Target, a bacterial ribosomal subunit interface protein: MQIIIKGLKGFNVYKETESYILKKFQKFEKMVKEPAILELTLAHTHASKQTIDKVIHLTFTMPGLKKSEHLEEISIHFEESVDLLQERFENFLRRSKEKRIESARHPKKYYTAKRLEEEAGEI

Starting binder: LKRLIDDKAGEIDEMAKPPFEEYLRRLEDFEKNGKGDPAAKAAFDAYEAAYKAKQREFHLQKVALRALL

Predicted structure:
């Protein structure tokens, strides 16, 4: 999975914040289909007098998604926004896996074939 | 409760996605083509202010949702 981390309007992302993001999202490398792109865009959204102003936009694409996924969180610190996004992204991946298993599943394939053989008397 | 709050947050983010994508396109166009033009700057600044006000509305809704937990 390619992880892209950038600041909106050229805002410089601290190395510590970048490292925290990479650490928190590395576990998802095994849960995605390649080529997968995870992009995090960090920004300050309000004047400096506001305390809840650390926003992160998450955009994610992989094979099998019709549309890119967009998640957005805001908090006092970027690390808090990262934690919120990690939880929501994990839930998204889990739900996407459940959909793939359901659509690829042939729950009655073995049962249906066996039943047809029994009805034909060929067992 | 938590699942309903997460689903509501997802709905808010889906509503916020087209405005964010448009903002990125308009920002890139302004930075490439408009920085030396006072009329282009004024138009972008007005658009950016409106975008940020809408973004703030979405963010306030999500902050309120998290307060329910």
């Amino acid at each position: 999975m390619q992880i892209i981390i950038k600041g909106l309007k050229g805002f410089n992302v601290y190395k510590e914040t970048e490292s925290y993001i990479l650490k928190k999202f590395q576990k998802f490398e095994k849960m995605v289909k390649e080529p997968a792109i995870l992009e995090l865009t960090l920004a300050h959204t309000h004047a400096s007098k506001q305390t809840i102003d650390k926003v992160i936009h998450l955009t994610f694409t992989m094979p099998g998604l019709k549309k890119s996924e967009h998640l957005e969180e805001i908090s006092i610190h970027f690390e808090e926004s990262v934690d919120l996004l990690q939880e929501r992204f994990e839930n998204f991946l889990r739900r996407s896996k459940e959909k793939r298993i359901e659509s690829a599943r042939h729950p009655k394939k073995y049962y249906t074939a066996k039943r047809l053989e029994e009805e034909a008397g060929e067992i | 409760l938590k699942r309903l709050i997460d689903d509501k947050a997802g709905e808010i983010d889906e509503m916020a996605k087209p405005p964010f994508e448009e903002y990125l396109r308009r920002l890139e166009d302004f930075e490439k083509n408009g920085k030396g033009d006072p009329a282009a700057k004024a138009a972008f600044d007005a658009y950016e202010a409106a975008y940020k006000a809408k973004q703030r509305e979405f963010h306030l809704q999500k902050v309120a949702l998290r307060a329910l937990l």

All structures and binding effects described here were predicted by computer, and none was measured at the bench.

## Step 1

The binder's swaps were R to E at position 3 and E to S at 21 in helix 1, and R to Y at 56 and H to E at 59 in helix 2. R3 had sat near target R95, E21 grazed S68, R56 touched H46, and H59 contacted V55, E72 and I74. When introduced, the set was predicted to impair binding and was dropped. E3 paired with R95 and Y56 found new packing, but E59 traded a hydrogen bond to E72 for like-charge proximity. No swap could be singled out.

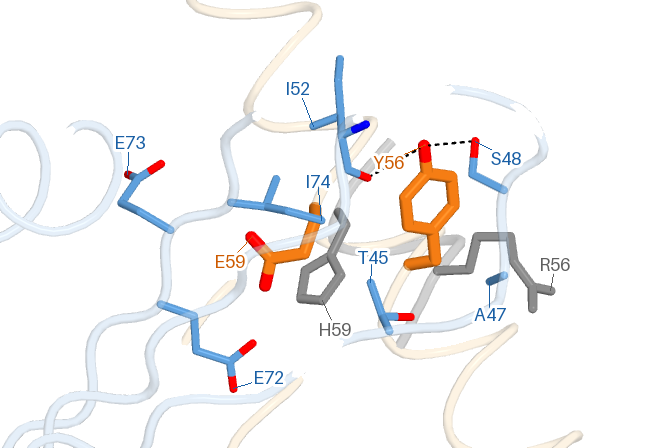
Positions 59 (H to E) and 56 (R to Y) near target T45, A47, E72 and I74, with old side chains gray, new ones orange and target residues blue. The close-ups each come from a single predicted structure, whose polar contacts are dashed; some don't hold up in repeat predictions, and the text doesn't count them.

## Step 2

D went to P at position 13 in helix 1. D13 had lain against target H70, L71 and E72, bonding to the E72 backbone and pairing with R88. Per the run, this appeared to compromise predicted binding severely, leaving no reliable pose. Proline probably distorted the helix while removing those polar contacts.

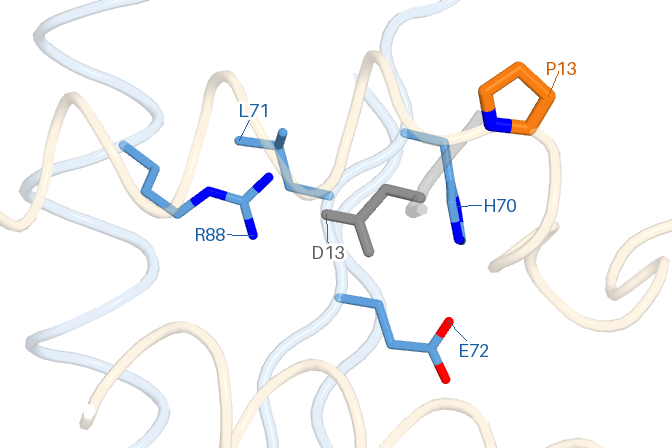
D to P at position 13, overlaid on the earlier pose, with target H70, L71, E72 and R88.

## Step 3

E went to Q at position 48 in helix 2, replacing a salt bridge to target K9. Introducing it left predicted binding about level, and the starting binder remained the current lead. Q48 hydrogen-bonded to K9, suggesting that a neutral partner of equal length sufficed.

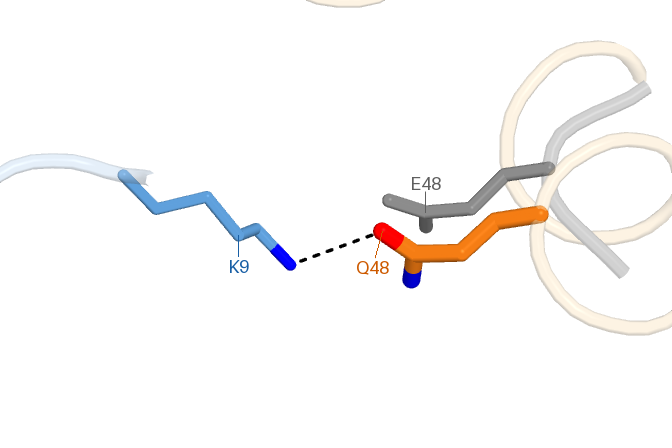
E to Q at position 48, with target K9.

## Step 4

H went to D at position 59, which had touched target V55, I74 and E72. In this binder, the swap had little predicted effect and was not kept. D59 retained I74 but lost the E72 hydrogen bond, so that bond seemed dispensable.

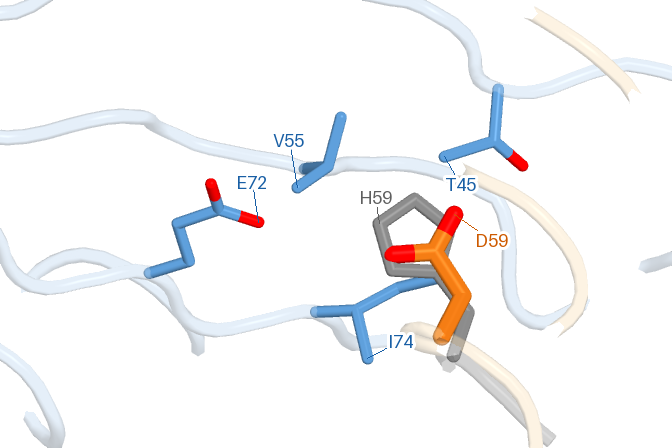
H to D at position 59, with target V55, E72 and I74.

## Step 5

The swaps were K to L at position 8, K to E at 17 and 52, and R to F at 56. K8 had lacked steady contacts, K17 held target S68 and H70, K52 grazed T45, and R56 touched H46. Together they appeared to weaken modelled binding and were dropped. The pose shifted, E17 paired with target R88, and binder K2 and D7 lost their salt bridges. Losing the K17 anchor may have contributed.

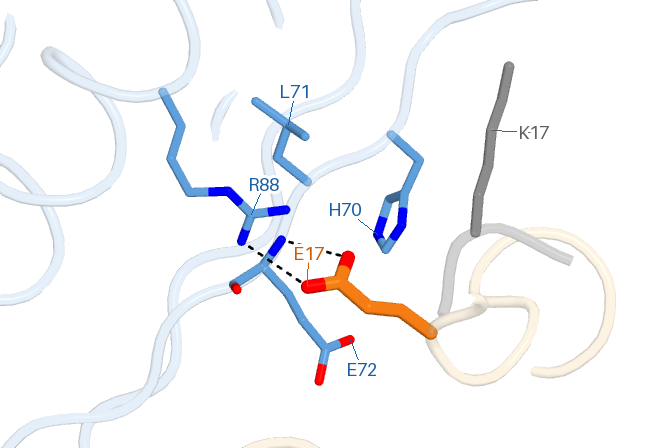
K to E at position 17, the old binder overlaid on the new pose, with target H70, E72 and R88.

## Step 6

The swaps were K to F at position 2, L to F at 27, E to D at 48 and R to Q at 66. K2, E48 and R66 had paired with target E87, K9 and E73, and L27 rested on K9. Introducing these lowered predicted binding sharply, with no dependable pose. Disturbing several salt bridges at once was a plausible cause.

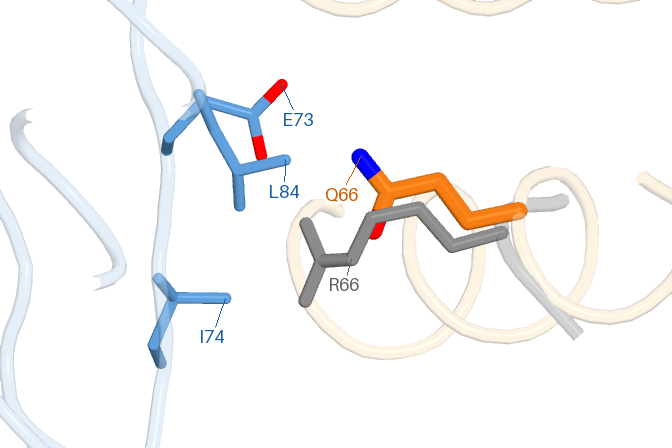
R to Q at position 66, overlaid on the earlier pose, with target E73, I74 and L84.

## Step 7

The swaps were K to H at position 17, L to H at 27, Q to L at 55 and R to E at 56. K17 had held target S68 and H70, L27 touched K9, Q55 hydrogen-bonded to T45, H57 and E72, and R56 touched H46. Once introduced, they greatly impaired predicted binding, and no trustworthy pose emerged. Leucine could not reproduce the Q55 hydrogen bonds, one possible factor.

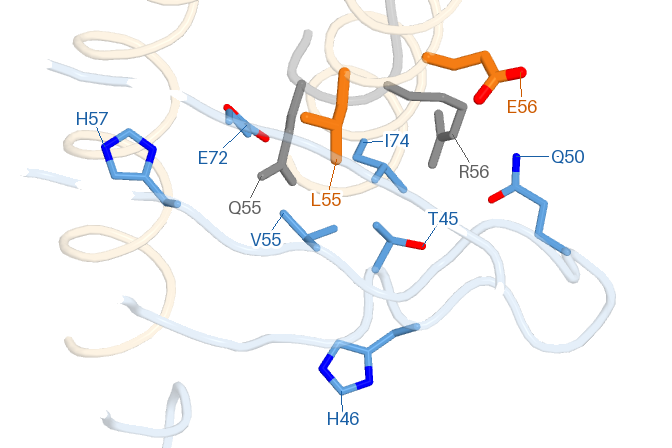
Q to L at position 55 and R to E at 56, with target T45, H46, H57 and E72.

## Step 8

The swaps were K to L at position 8, G to D at 10, K to E at 52 and A to E at 64. G10 had brushed target R88 and K52 brushed T45, while the others had no steady partner. The set appeared to boost predicted binding and became the current lead. D10 paired with R88 and R95, and E52 hydrogen-bonded to H46, while L8 and E64 stayed unengaged. The new polar contacts probably helped, though none was tested alone.

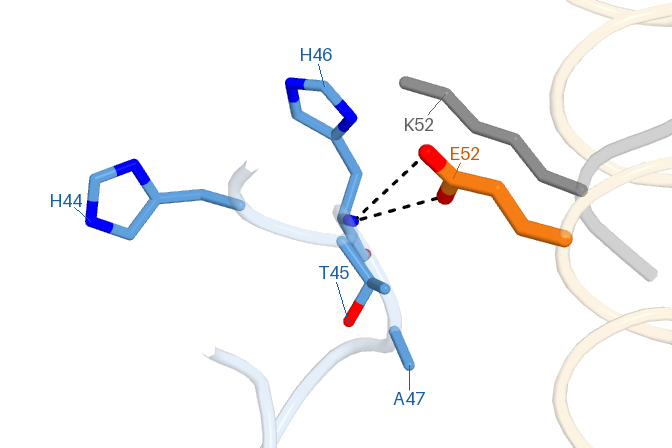
K to E at position 52, with target H44, T45, H46 and A47.

## Step 9

R went to F at position 56, which now only skimmed target Q50 and I52. Introducing it raised predicted binding, making this the current lead. F56 settled against target A47 and S48, where a rigid ring probably fitted better than a flexible, charged chain. The companion swaps in step 5 may have masked this benefit.

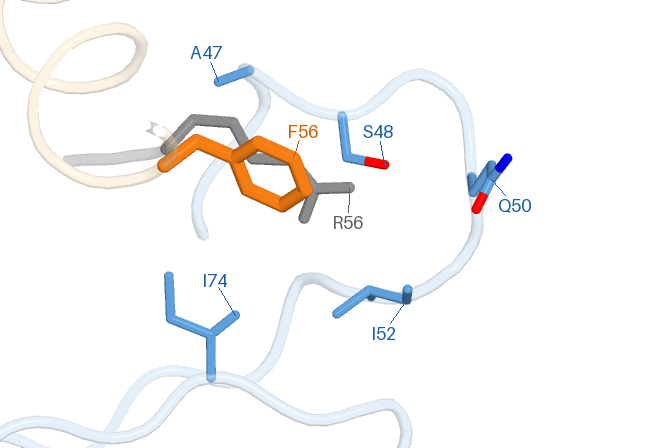
R to F at position 56, with target A47, S48, Q50 and I52.

## Step 10

A went to Q at position 9 in helix 1, whose backbone hydrogen-bonded to target R88. In this binder, it made little predicted difference and was not kept. The bond survived, as expected for a main-chain contact.

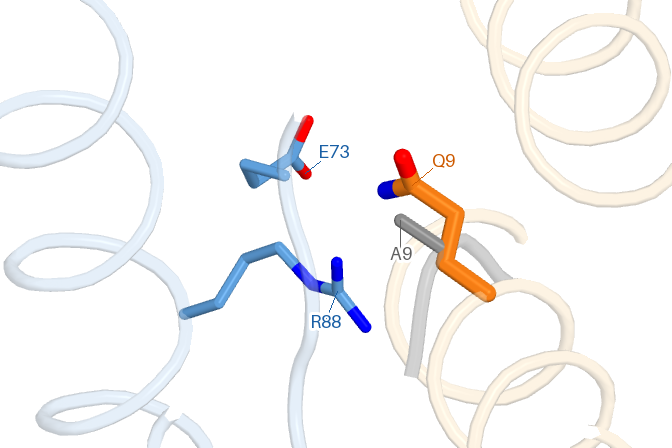
A to Q at position 9, with target E73 and R88.

## Step 11

D went to Y at position 6 in helix 1, beside target E87 and N91. The swap appeared neutral in the predictions, and the current lead stood. Y6 hydrogen-bonded to E87 and packed along E87, R88 and N91, but binder K2 lost its packing on E87, perhaps offsetting the gain.

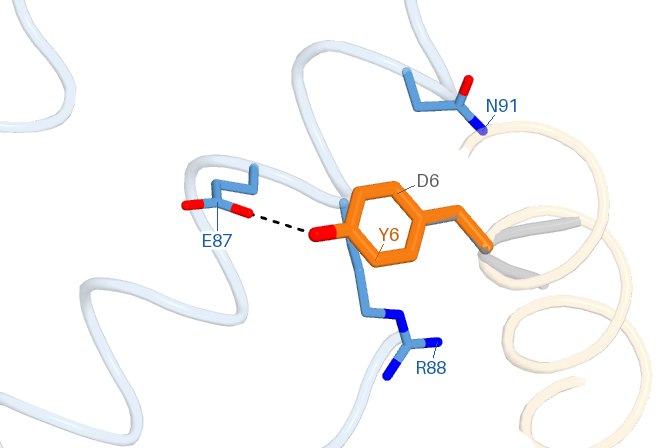
D to Y at position 6, with target E87, R88 and N91.

## Step 12

F went to Y at position 56, against target A47 and S48. Introducing it left predicted binding essentially intact, and F56 stayed. Y56 made the same contacts, suggesting that the ring mattered and the hydroxyl added little.

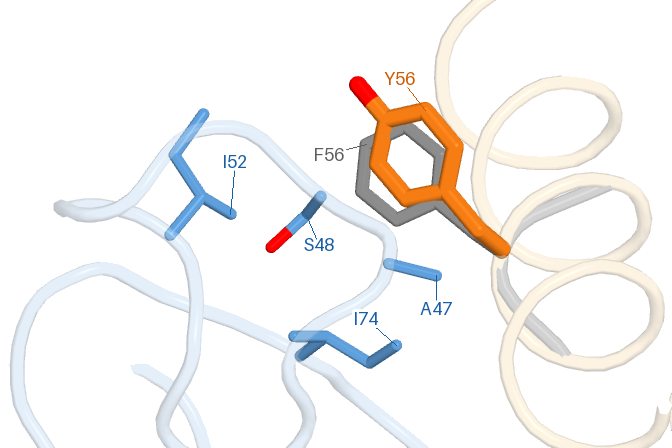
F to Y at position 56, with target A47 and S48.

## Step 13

The swaps were D to N at position 13, E to R at 14, Y to F at 51 and E to K at 52. D13 and E14 had paired with target R88 and K67, Y51 grazed H57 and E72, and E52 held T45 and H46. When introduced, they badly impaired predicted binding. R14 found target E69, but the original salt bridges and the H46 backbone bond vanished, probably outweighing it.

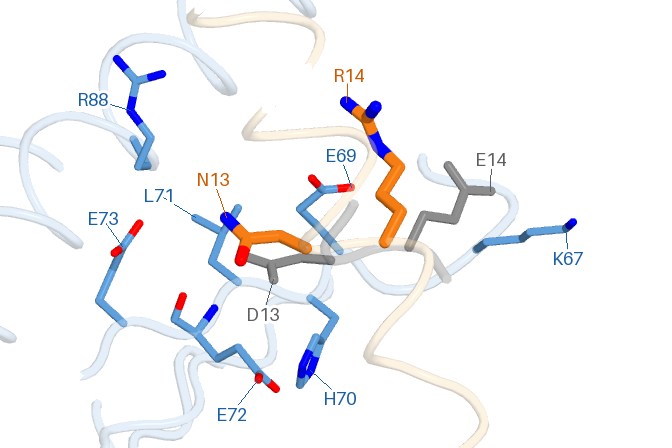
D to N at position 13 and E to R at 14, with target K67, E69, E72 and R88.

## Step 14

The swaps were D to L at position 7, A to Q at 16, E to D at 52 and K to R at 62. D7 had held target N91 and R95, A16 brushed H70 and E72, E52 held T45 and H46, and K62 bonded to the E72 backbone. The set appeared to compromise predicted binding heavily. Q16 and R62 gained contacts with E72, but L7 lost its polar partners and the shorter D52 touched only A47. Either loss could have contributed.

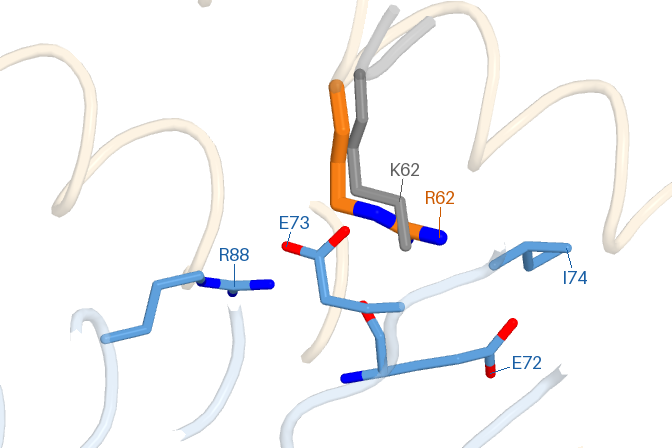
K to R at position 62, with target E72, E73 and R88.

## Step 15

D went to H at position 10, which had paired with target R88 and R95 and touched L71, close to E69. Introducing it left predicted binding about the same, and D10 stayed. H10 hydrogen-bonded to E69 while binder D6 picked up R95, so the D10 salt bridges seemed replaceable.

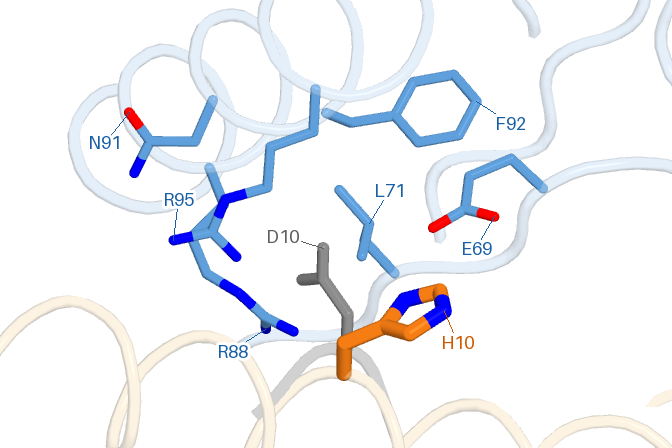
D to H at position 10, with target E69, R88 and R95.

## Step 16

The swaps were K to G at position 2, D to N at 6, F to W at 56 and K to A at 62. These residues had contacted target E87, N91, the A47–S48 loop and the E72 backbone, respectively. In this binder, they severely impaired predicted binding, giving no credible pose. Losing both lysines or enlarging the ring might have been responsible.

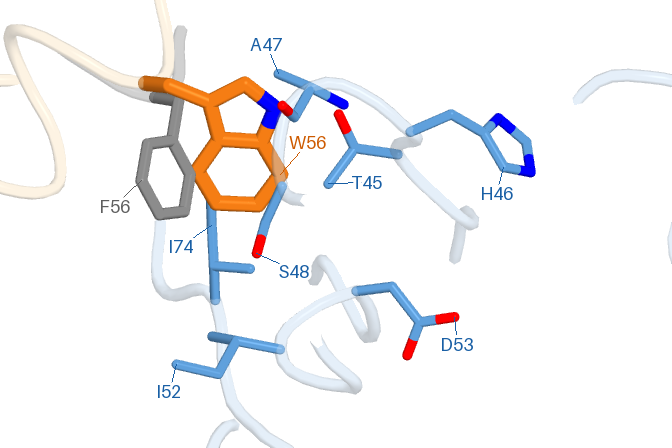
F to W at position 56, overlaid on the earlier pose, with target A47, S48 and I52.

## Step 17

The swaps were D to E at position 10, D to L at 13, E to D at 48 and Y to E at 51. D10 and D13 had shared target R88, E48 paired with K9, and Y51 grazed H57 and E72. The set appeared to cut predicted binding drastically, and the pose became uncertain. Removing D13 and shortening E48 were both suspects.

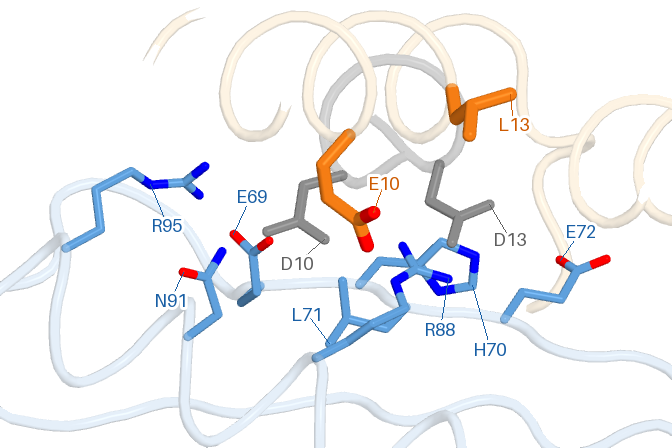
D to E at position 10 and D to L at 13, overlaid on the earlier pose, with target L71, E72, R88 and R95.

## Step 18

E went to N at position 48, the partner of target K9. Introducing it lowered predicted binding steeply. N48 scarcely reached K9, and several helix 1 contacts slipped. Since glutamine had been tolerated in the starting binder, length seemed to matter more than charge.

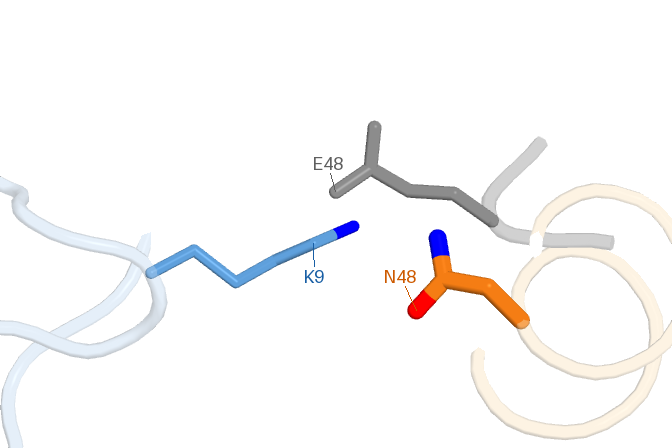
E to N at position 48, with target K9.

## The overall best

The step 9 design carried L8, D10, E52, F56 and E64. It was predicted to bind far better than the starting binder, with a confidently modelled interface.

Final binder: LKRLIDDLADEIDEMAKPPFEEYLRRLEDFEKNGKGDPAAKAAFDAYEAAYEAKQFEFHLQKVELRALL

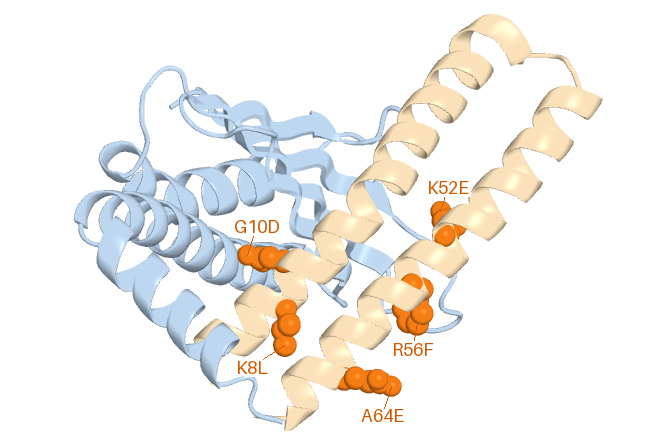
The final complex, with the target pale blue, the binder pale orange and changed side chains as orange spheres.

## What the predictions favor

On helix 1, the predictions favor acids at binder positions 7 and 13 facing target R95 and R88. Every design that replaced D13 fared far worse, whereas positions 6, 9 and 10 tolerated substitution. K2, E14 and K17 supplied contacts to target E87, K67 and S68, while F20, Y23 and L27 covered H57, H70, L8 and K9.

On helix 2, they favor E or Q at position 48, long enough to reach target K9, and F or Y at 56 against A47 and S48. E52, Q55, K62 and R66 provided polar contacts to target H46, T45, E72 and E73, although their individual worth was never isolated.

The predictions argue against proline at position 13, a shortened side chain at 48, and removing several polar anchors at once.